# Interface mutations in a nanobody modelled against a YCII-related domain-containing protein

## The starting design

The starting design is a 119-residue nanobody (VHH), modelled against a YCII-related domain-containing protein from the Terrabacteria group. Structures and binding outcomes alike are in silico predictions, with no measurement behind them.

Target sequence: MNQWLYRFTPGPRPELARGEGWTEADELVAAAHGEYLREAAEDGTVIMAGRSQDGVGPAMVVFAAADEADARAFMEGDPFVSSGLFGAELHPYRVAFWSNPAE

Starting nanobody sequence: QVQLVESGGGLVQAGGSLRLSCTASGRTSDIILWAWFRQAPGKEREFLATVFVKGGSTYYMDSVKGRFTISRDKGKNTVYLQMDSLKPEDTAVYYCTAATSVGSSDFYWGQGTQVTVSS

Modelled complex:
Amino acid sequence: MNQWLYRFTPGPRPELARGEGWTEADELVAAAHGEYLREAAEDGTVIMAGRSQDGVGPAMVVFAAADEADARAFMEGDPFVSSGLFGAELHPYRVAFWSNPAE
Amino acid sequence: QVQLVESGGGLVQAGGSLRLSCTASGRTSDIILWAWFRQAPGKEREFLATVFVKGGSTYYMDSVKGRFTISRDKGKNTVYLQMDSLKPEDTAVYYCTAATSVGSSDFYWGQGTQVTVSS
């Protein structure tokens, strides 16, 4: 199974990335996005998902897919992307190191 | 603008089923998602389920997951909520909503349809 990364890029309302201007409908998209990634992390598809906390750094998802077509389908299925609130860029990726805390 | 009209509400016994419908008119080509909410007497409005036009993915709150199914009919600008295994606590006014890509505003709302589940 190959590894991939997508990072979110600004959508048509760039103020959303700063936490400004969110409507109730936008919040619903965010809730659906959270569940999409939570379920994918639980089944092992998503390796990590996170966002910078400084308002300028990246938000990104590292995940497994068999090929680029499957990876793109997963990225485009993310409600943030499918709704058009944000864009995204897909890259082949390699998790070189992983810290595993003791049981 | 988008206008939404719900139908299919009524009285049903616990364990029963109902299917709600919602039909949109107006500028429906800009709809990016449909959702169902409900409001029980004395309670705040509660989100239930959504379906995204692009890709057709769905999302459900835990309280209805497995019992309710949202679906849409692309050719008729209609969304449905199939409600199975109904419980008295499902008694509420059910609202159809939609959001559009234009203006990125909040939801358009239907007038609501009453669902009453008797014990």

Numbering runs sequentially along each chain and follows no antibody scheme. The nanobody lies mainly along a target helix that includes Glu24, Ala25, Leu28, Val29, Ala31, Ala32 and Glu35. Its framework Phe47 and CDR2 Thr50 rest on Leu28. Also in CDR2, Phe52 covers Val29, Ala32 and Pro79, Lys54 meets Ser82, and Tyr59 lies over Ala31, Ala32 and Glu35.

From CDR3, Phe107 packs against Glu24, Ala25 and Leu28, while Asp106 hydrogen-bonds to the backbone of Glu24 and Ala25, close to the like charge of Glu24. Framework Lys65 forms salt bridges with the target's Glu35 and Glu39 but also lies near Arg38.

Each variant is made from, and compared with, the best design so far, called the reference. Mutated positions always belong to the nanobody.

## Ala99Leu

Ala99Leu sends computed binding sharply down. In the reference, this CDR3 alanine only grazes the target's Ala25. Leucine could in principle reach further, but the model cannot place the variant on the target with confidence, so no new contacts can be read. The starting design remains the reference.

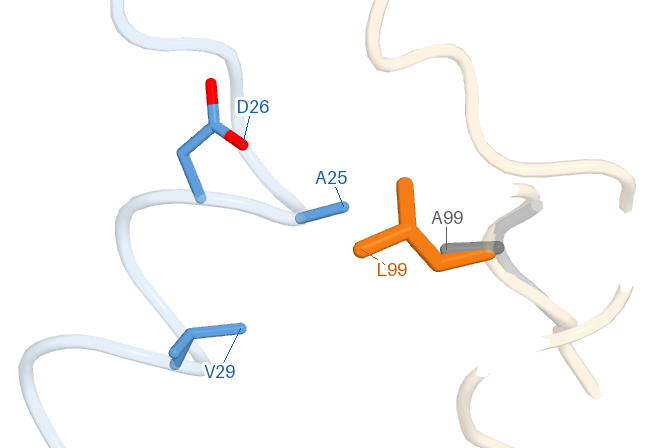
Ala99Leu laid onto the earlier design's pose near Ala25, Asp26 and Val29, with the old side chain in gray, the new one in orange and target residues in blue. Only one of the repeated predictions is pictured each time, with dashes for its possible hydrogen bonds; a bond that most other predictions lack is treated as absent in the text.

## Ser57Val

Ser57Val ranks far better than the reference. The CDR2 serine makes only marginal contact with the target's Gly77, whereas valine packs against Tyr36. Replacing a small polar side chain with a branched hydrocarbon plausibly gives that aromatic ring a better partner. Elsewhere, framework Arg45 gains a salt bridge with the target's Glu24. The mutation is carried forward.

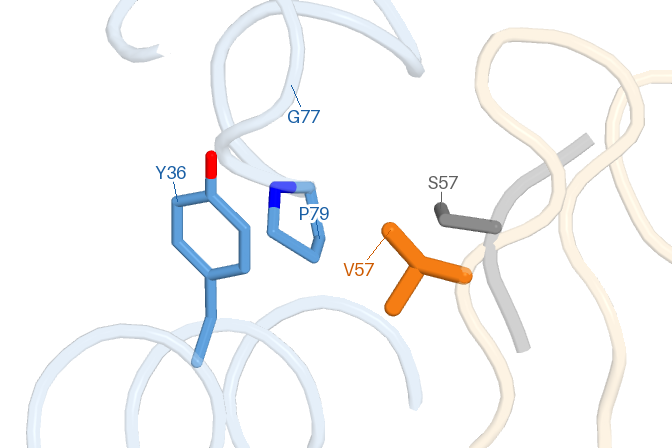
Ser57Val beside target residues Tyr36, Gly77 and Pro79.

## Leu33Val

The calculation strongly disfavors Leu33Val. Leu33, in CDR1, lightly brushes the target's Leu28 and Val29, and with valine there is no reliable docked structure. So faint a contact hardly explains the size of the loss, although a shorter side chain that branches close to the backbone might alter how the loop sits. Leu33 stays.

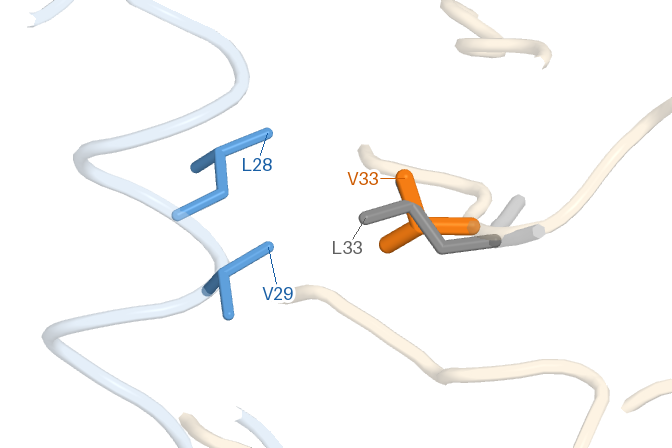
Leu33Val with target residues Leu28 and Val29.

## Ala99Leu on the Ser57Val background

Made with Val57 present, Ala99Leu scores above the reference. Alanine again scarcely reaches the target's Ala25, but leucine now packs against it, a natural pairing of two nonpolar side chains. The same mutation was strongly disfavored in the starting design, and only position 57 differs between the two backgrounds. Val57 may settle the binding mode enough for the longer side chain to be useful. Leu99 joins the reference.

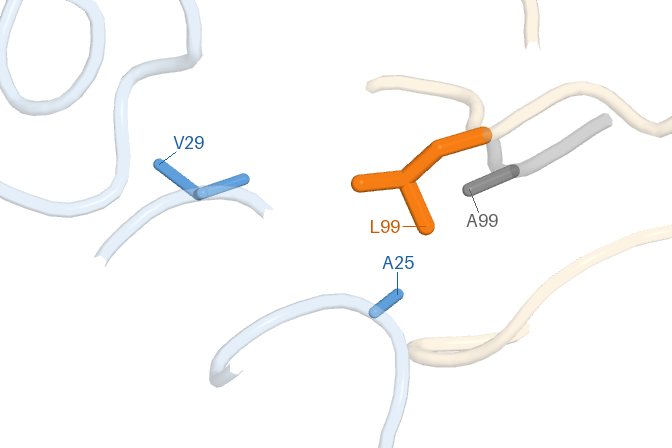
Ala99Leu next to target residues Ala25 and Val29.

## Tyr59Arg

Tyr59Arg is predicted to be highly deleterious. The CDR2 tyrosine spreads across Leu28, Ala31, Ala32 and Glu35 of the target helix, and the arginine variant has no dependable placement. Although Glu35 offers an opposite charge, the rest of this patch is nonpolar and probably suits a flat ring better than a flexible, charged chain. Tyr59 is retained.

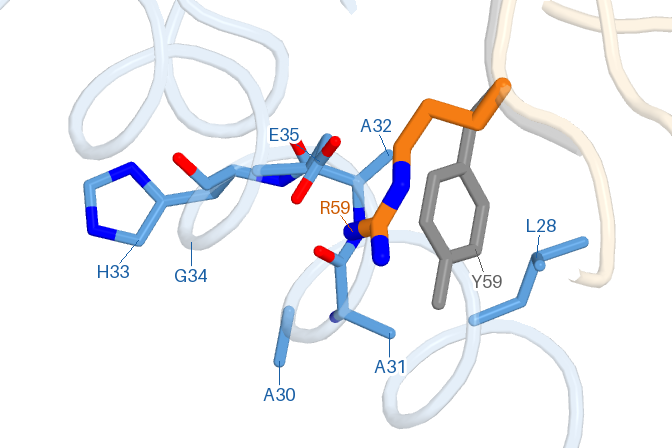
Tyr59Arg laid onto the earlier design's pose, along a target stretch that includes Leu28, Ala31, Ala32 and Glu35.

## Phe52Tyr

With Phe52Tyr, computed binding falls steeply. Phenylalanine sits among the target's Val29, Ala32 and Pro79, and the tyrosine variant yields an uncertain complex. The only chemical difference is a hydroxyl, which may be too long or too polar for a site lined with hydrocarbon. The reference is unchanged.

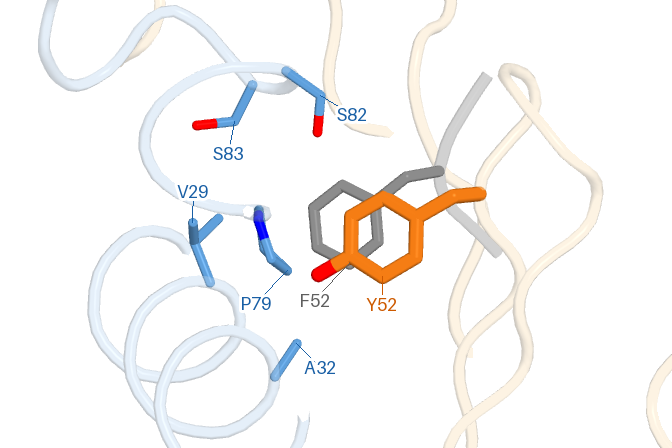
Phe52Tyr among target residues Val29, Ala32, Pro79, Ser82 and Ser83.

## Phe52Ile + Gly103Arg + Phe107Leu

Phe52Ile + Gly103Arg + Phe107Leu is favored by the calculation. Ile52 keeps phenylalanine's partners on the target, Val29, Ala32 and Pro79, so this site does not seem to need a ring. In CDR3, Gly103 has no persistent contact, whereas Arg103 packs on Pro12 and makes a backbone hydrogen bond with Arg13 in a target loop. Leu107 keeps Ala25 but gives up the contact that phenylalanine has with Leu28.

The nanobody's Leu33 and Phe37 now pack on Leu28, and its Lys54 gains a backbone hydrogen bond to Ser82. The gain cannot be assigned to any one mutation, and all three are carried forward.

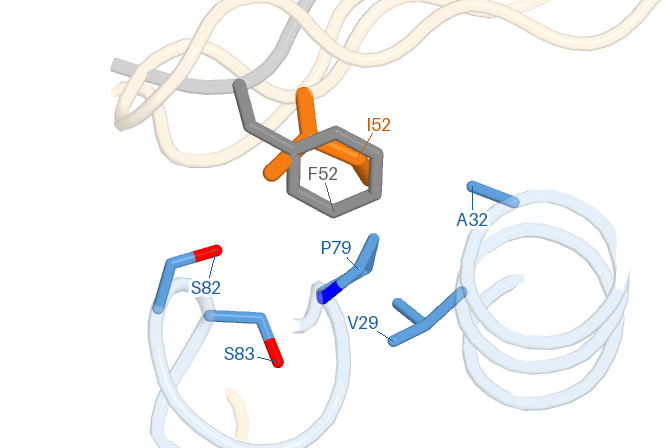
Phe52Ile with target residues Val29, Ala32, Pro79, Ser82 and Ser83.

## Tyr59Gly

Tyr59Gly scores far below the reference. Tyrosine covers the target's Ala31 and Ala32, which glycine can only skim. The nanobody's Ala35 picks up Leu28 and its Phe47 picks up Ala31, but its Ser105 loses a backbone hydrogen bond to Thr23. The two target alanines offer little bulk of their own, so close packing here likely depends on a broad nanobody side chain. The mutation is dropped.

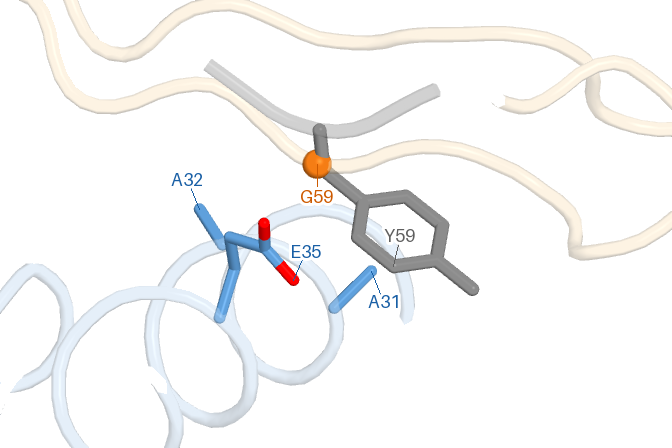
Tyr59Gly opposite target residues Ala31, Ala32 and Glu35.

## Ile32Val + Tyr59His + Leu107Phe

Combining Ile32Val + Tyr59His + Leu107Phe gives a much worse ranking. In the reference, CDR1 Ile32 packs on the target's Ser83, Tyr59 on Ala31 and Ala32, and Leu107 on Ala25. The variant shortens the first, gives the second a smaller polar ring and enlarges the third. Its position on the target is unresolved, and the contributions cannot be separated. None is kept.

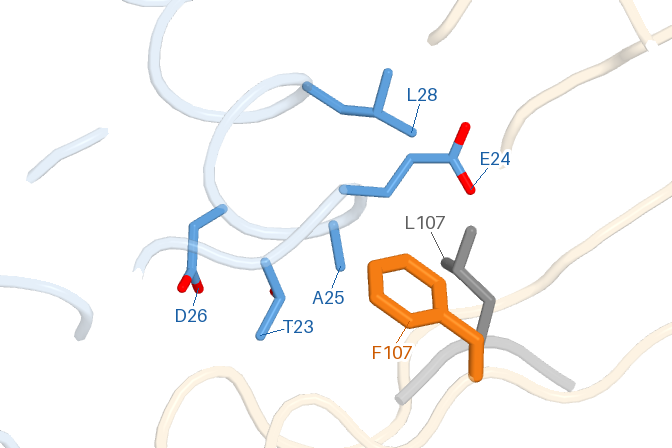
Leu107Phe laid onto the earlier design's pose, near target residues Thr23, Glu24, Ala25, Asp26 and Leu28.

## Leu99Val + Leu107Tyr

Computed binding drops markedly with Leu99Val + Leu107Tyr. Both leucines pack on the target's Ala25, and Val99 still does. Tyr107 reaches Glu24, Ala25 and Leu28 and hydrogen-bonds to the Ala25 backbone.

These local gains come with losses elsewhere: the nanobody's Ile32 leaves Ser83, Phe37 leaves Leu28, and Ser105 loses its backbone hydrogen bond to Thr23. The larger ring may shift the nanobody at the expense of other contacts, though the valine could also contribute. Both leucines remain.

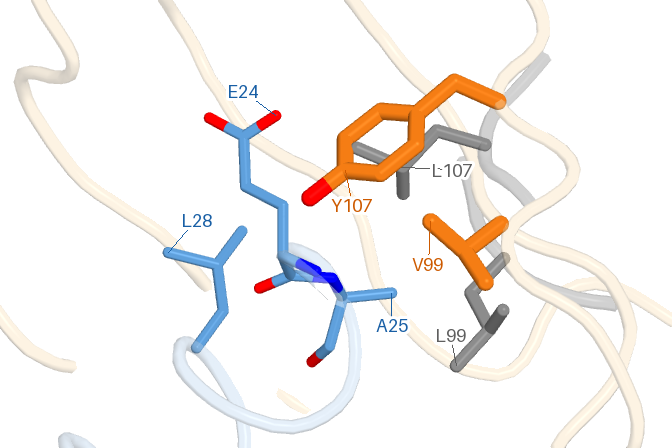
Leu107Tyr and Leu99Val with target residues Glu24, Ala25 and Leu28.

## Tyr59His + Leu99His + Ser105Gly

Tyr59His + Leu99His + Ser105Gly is heavily disfavored. In the reference, CDR3 Ser105 hydrogen-bonds to the target's Arg13 and Asp26, and meets Thr23 through packing and a backbone hydrogen bond. Glycine removes its hydroxyl, while the histidines bring polar rings to positions that face target alanines, Ala31 and Ala32 for position 59 and Ala25 for position 99. No trustworthy binding mode emerges, and any of the three could be responsible. The reference stands.

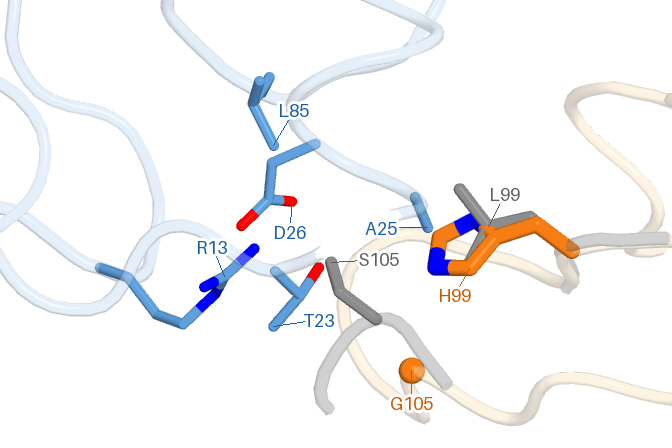
Ser105Gly and Leu99His laid onto the earlier design's pose, with target residues Arg13, Thr23, Ala25, Asp26 and Leu85.

## Ser104Thr + Asp106Glu

Ser104Thr + Asp106Glu is predicted to be beneficial. Ser104 only just reaches the target's Thr23, and Asp106 no longer has the contacts seen in the starting design. Neither replacement touches the target consistently. Their neighbors do change: Ser105 adds a hydrogen bond to Thr23, and Leu107 gains packing on Glu24. These conservative mutations may therefore act through the shape of CDR3, although their separate effects are unknown. Both enter the reference.

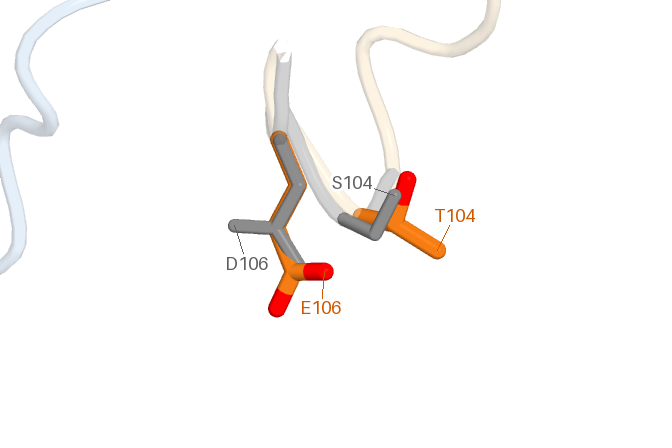
Ser104Thr and Asp106Glu, with no target residue close enough to be drawn.

## Leu33Phe + Tyr59Val + Leu107His

The Leu33Phe + Tyr59Val + Leu107His variant ranks far worse. In the reference, Leu33 packs on the target's Leu28, Tyr59 on Ala31, and Leu107 on Glu24, Ala25 and Leu28. The mutations alter size or polarity at three points along the same helix, and the model finds no convincing arrangement of the complex. No single cause can be identified, and all three are discarded.

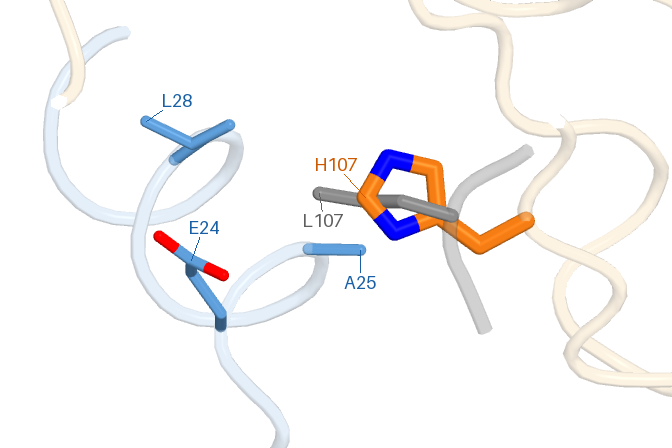
Leu107His beside target residues Glu24, Ala25 and Leu28.

## Arg103Asp

Arg103Asp causes a large decline in computed binding. Arginine packs on the target's Pro12, whereas aspartate makes no lasting contact. The adjacent Val102 also loses its packing on Pro12 and Gly84 and its backbone hydrogen bond to Arg13. Leu33 and Ile52 of the nanobody gain contact with Val29, evidently without compensating.

Arg103 forms no salt bridge in the reference, so its value may lie in a long side chain that helps hold this part of CDR3 against the target loops. An effect of the charge reversal cannot be excluded. Arginine is kept.

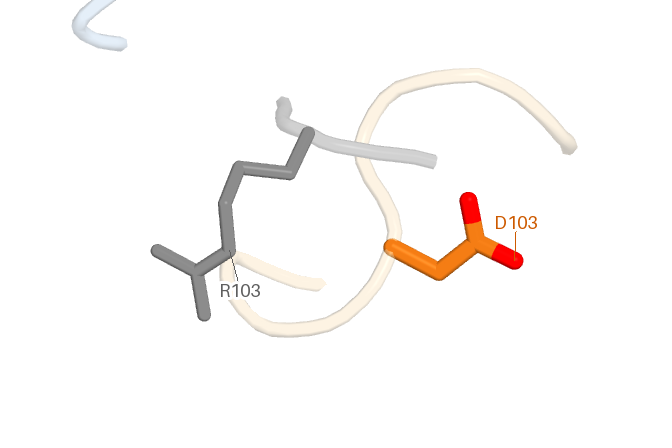
Arg103Asp, with the old binder laid onto the new pose and no target residue close enough to be drawn.

## Ile52Tyr

Ile52Tyr scores much lower than the reference. Isoleucine packs on the target's Ala32 and Pro79, and tyrosine keeps both while adding Ser83. However, the nanobody's Lys54 loses its backbone hydrogen bond to Ser82, and Leu107 loses Glu24. Tyrosine is now disfavored in place of both phenylalanine and isoleucine, which suggests that its polar tip fits poorly even where it adds contact. Ile52 stays.

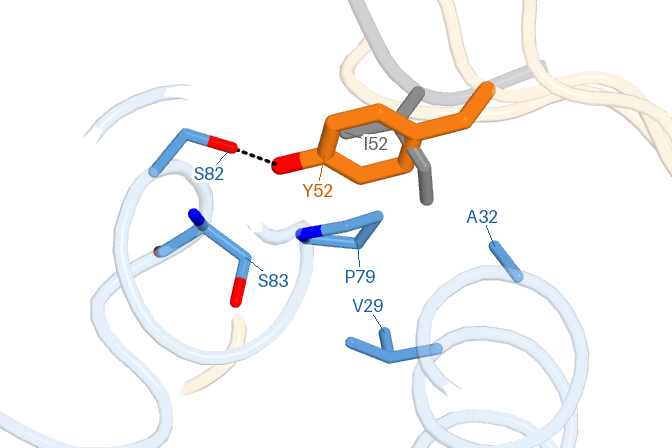
Ile52Tyr among target residues Val29, Ala32, Pro79, Ser82 and Ser83.

## Leu107Phe

On its own, Leu107Phe is predicted to be strongly deleterious. Leucine contacts the target's Glu24, Ala25 and Leu28, while the restored phenylalanine contacts only the latter two. That modest change does not fully explain the outcome. Still, this variant isolates a preference for leucine in the present background, perhaps because a rigid ring adapts less well to the helix surface. Leu107 is retained.

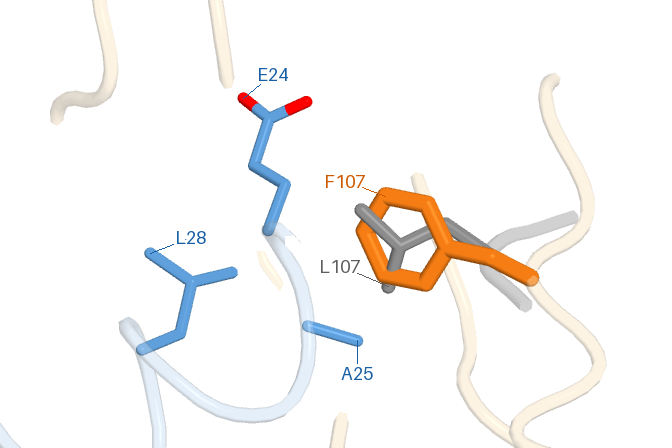
Leu107Phe against target residues Glu24, Ala25 and Leu28.

## Leu33Gly + Lys54Arg + Leu99Met

For Leu33Gly + Lys54Arg + Leu99Met, computed binding goes far down. Gly33 loses leucine's contact with the target's Leu28. Arg54 preserves lysine's interactions with Ser82 and adds a hydrogen bond to that residue's backbone. Met99 packs on Ala25 as leucine does, and Ile52 gains Val29. The missing side chain at position 33 is a plausible cause, in line with Leu33Val, but is not tested alone. The variant is set aside.

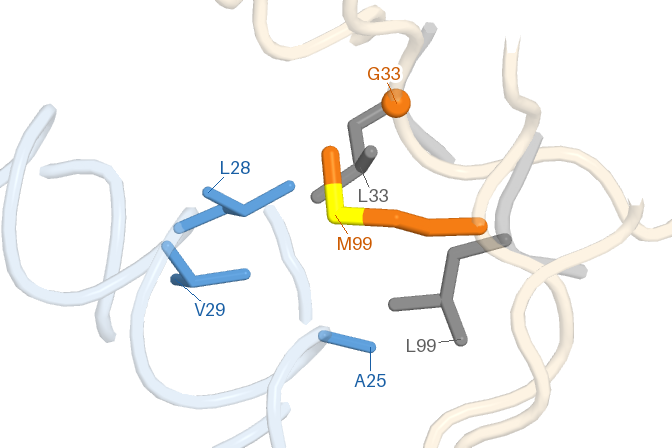
Leu99Met and Leu33Gly with target residues Ala25, Leu28 and Val29.

## Thr50Leu + Ser105His

Thr50Leu + Ser105His ranks far below the reference. Leu50 packs on the target's Leu28, which threonine only brushes. His105 keeps the backbone hydrogen bond to Thr23 but loses serine's packing there and its other hydrogen bonds to Arg13, Thr23 and Asp26. Lys54 also loses its backbone hydrogen bond to Ser82, and Leu107 leaves Glu24. Histidine may be too bulky for the polar site that serine occupies, although Leu50 could share the responsibility. Neither mutation is adopted.

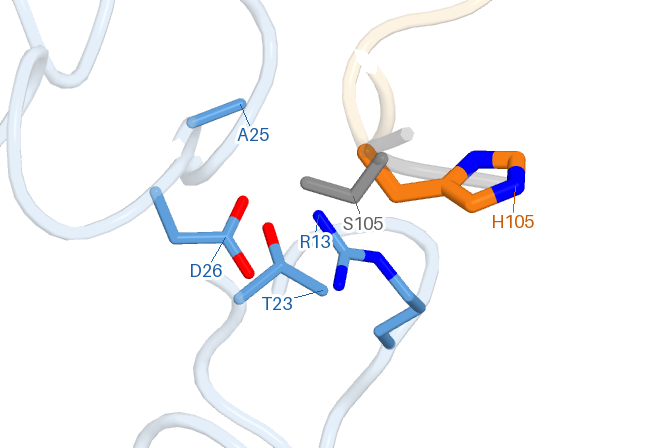
Ser105His near target residues Arg13, Thr23, Ala25 and Asp26.

## The final design

The best design overall carries Phe52Ile + Ser57Val + Ala99Leu + Gly103Arg + Ser104Thr + Asp106Glu + Phe107Leu. It ranks far better than the starting design, and its interface is predicted with confidence.

Final nanobody sequence: QVQLVESGGGLVQAGGSLRLSCTASGRTSDIILWAWFRQAPGKEREFLATVIVKGGVTYYMDSVKGRFTISRDKGKNTVYLQMDSLKPEDTAVYYCTALTSVRTSELYWGQGTQVTVSS

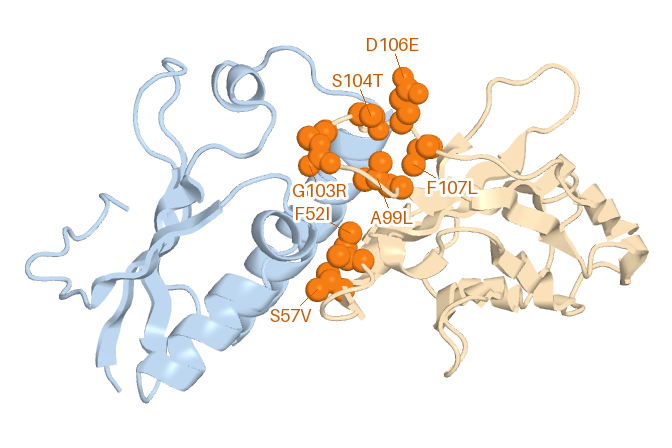
The whole final complex, with the target in pale blue, the nanobody in pale orange and the side chains that differ from the start as orange spheres.

## What the predictions favor on this target

The predictions favor nonpolar packing along the target's Glu24 to Tyr36 helix. Target Leu28 is central, contacted by the nanobody's Leu33, Phe37, Phe47 and Leu107. Leucine is preferred to valine at position 33 and to phenylalanine at 107. Leu99 is favored against Ala25 once Val57 is present.

In CDR2, valine at 57 gives the largest single predicted gain and ends up against the target's Ala32, Tyr36 and Pro79. Position 52 accepts isoleucine or phenylalanine beside Ala32 and Pro79. Position 59 favors tyrosine over Ala31, and every variant that replaces it ranks much worse.

Polar contacts surround this packing. Nanobody Arg45 pairs with Glu24, Lys54 hydrogen-bonds to Ser82, and the small Ser105 links Arg13, Thr23 and Asp26. Val102 and the long Arg103 lie against Pro12, with Val102 also reaching Arg13, Gly84 and Leu85. Thr104 and Glu106 are favored as a pair without steady contacts of their own.

The calculation argues against tyrosine at 52, glycine or arginine at 59, aspartate at 103 and a shortened side chain at 33. Rings at 107 are also disfavored once leucine is in place, as are replacements of Ser105, though the latter appear only in combinations. An added contact is not enough when it comes with the loss of others across the interface.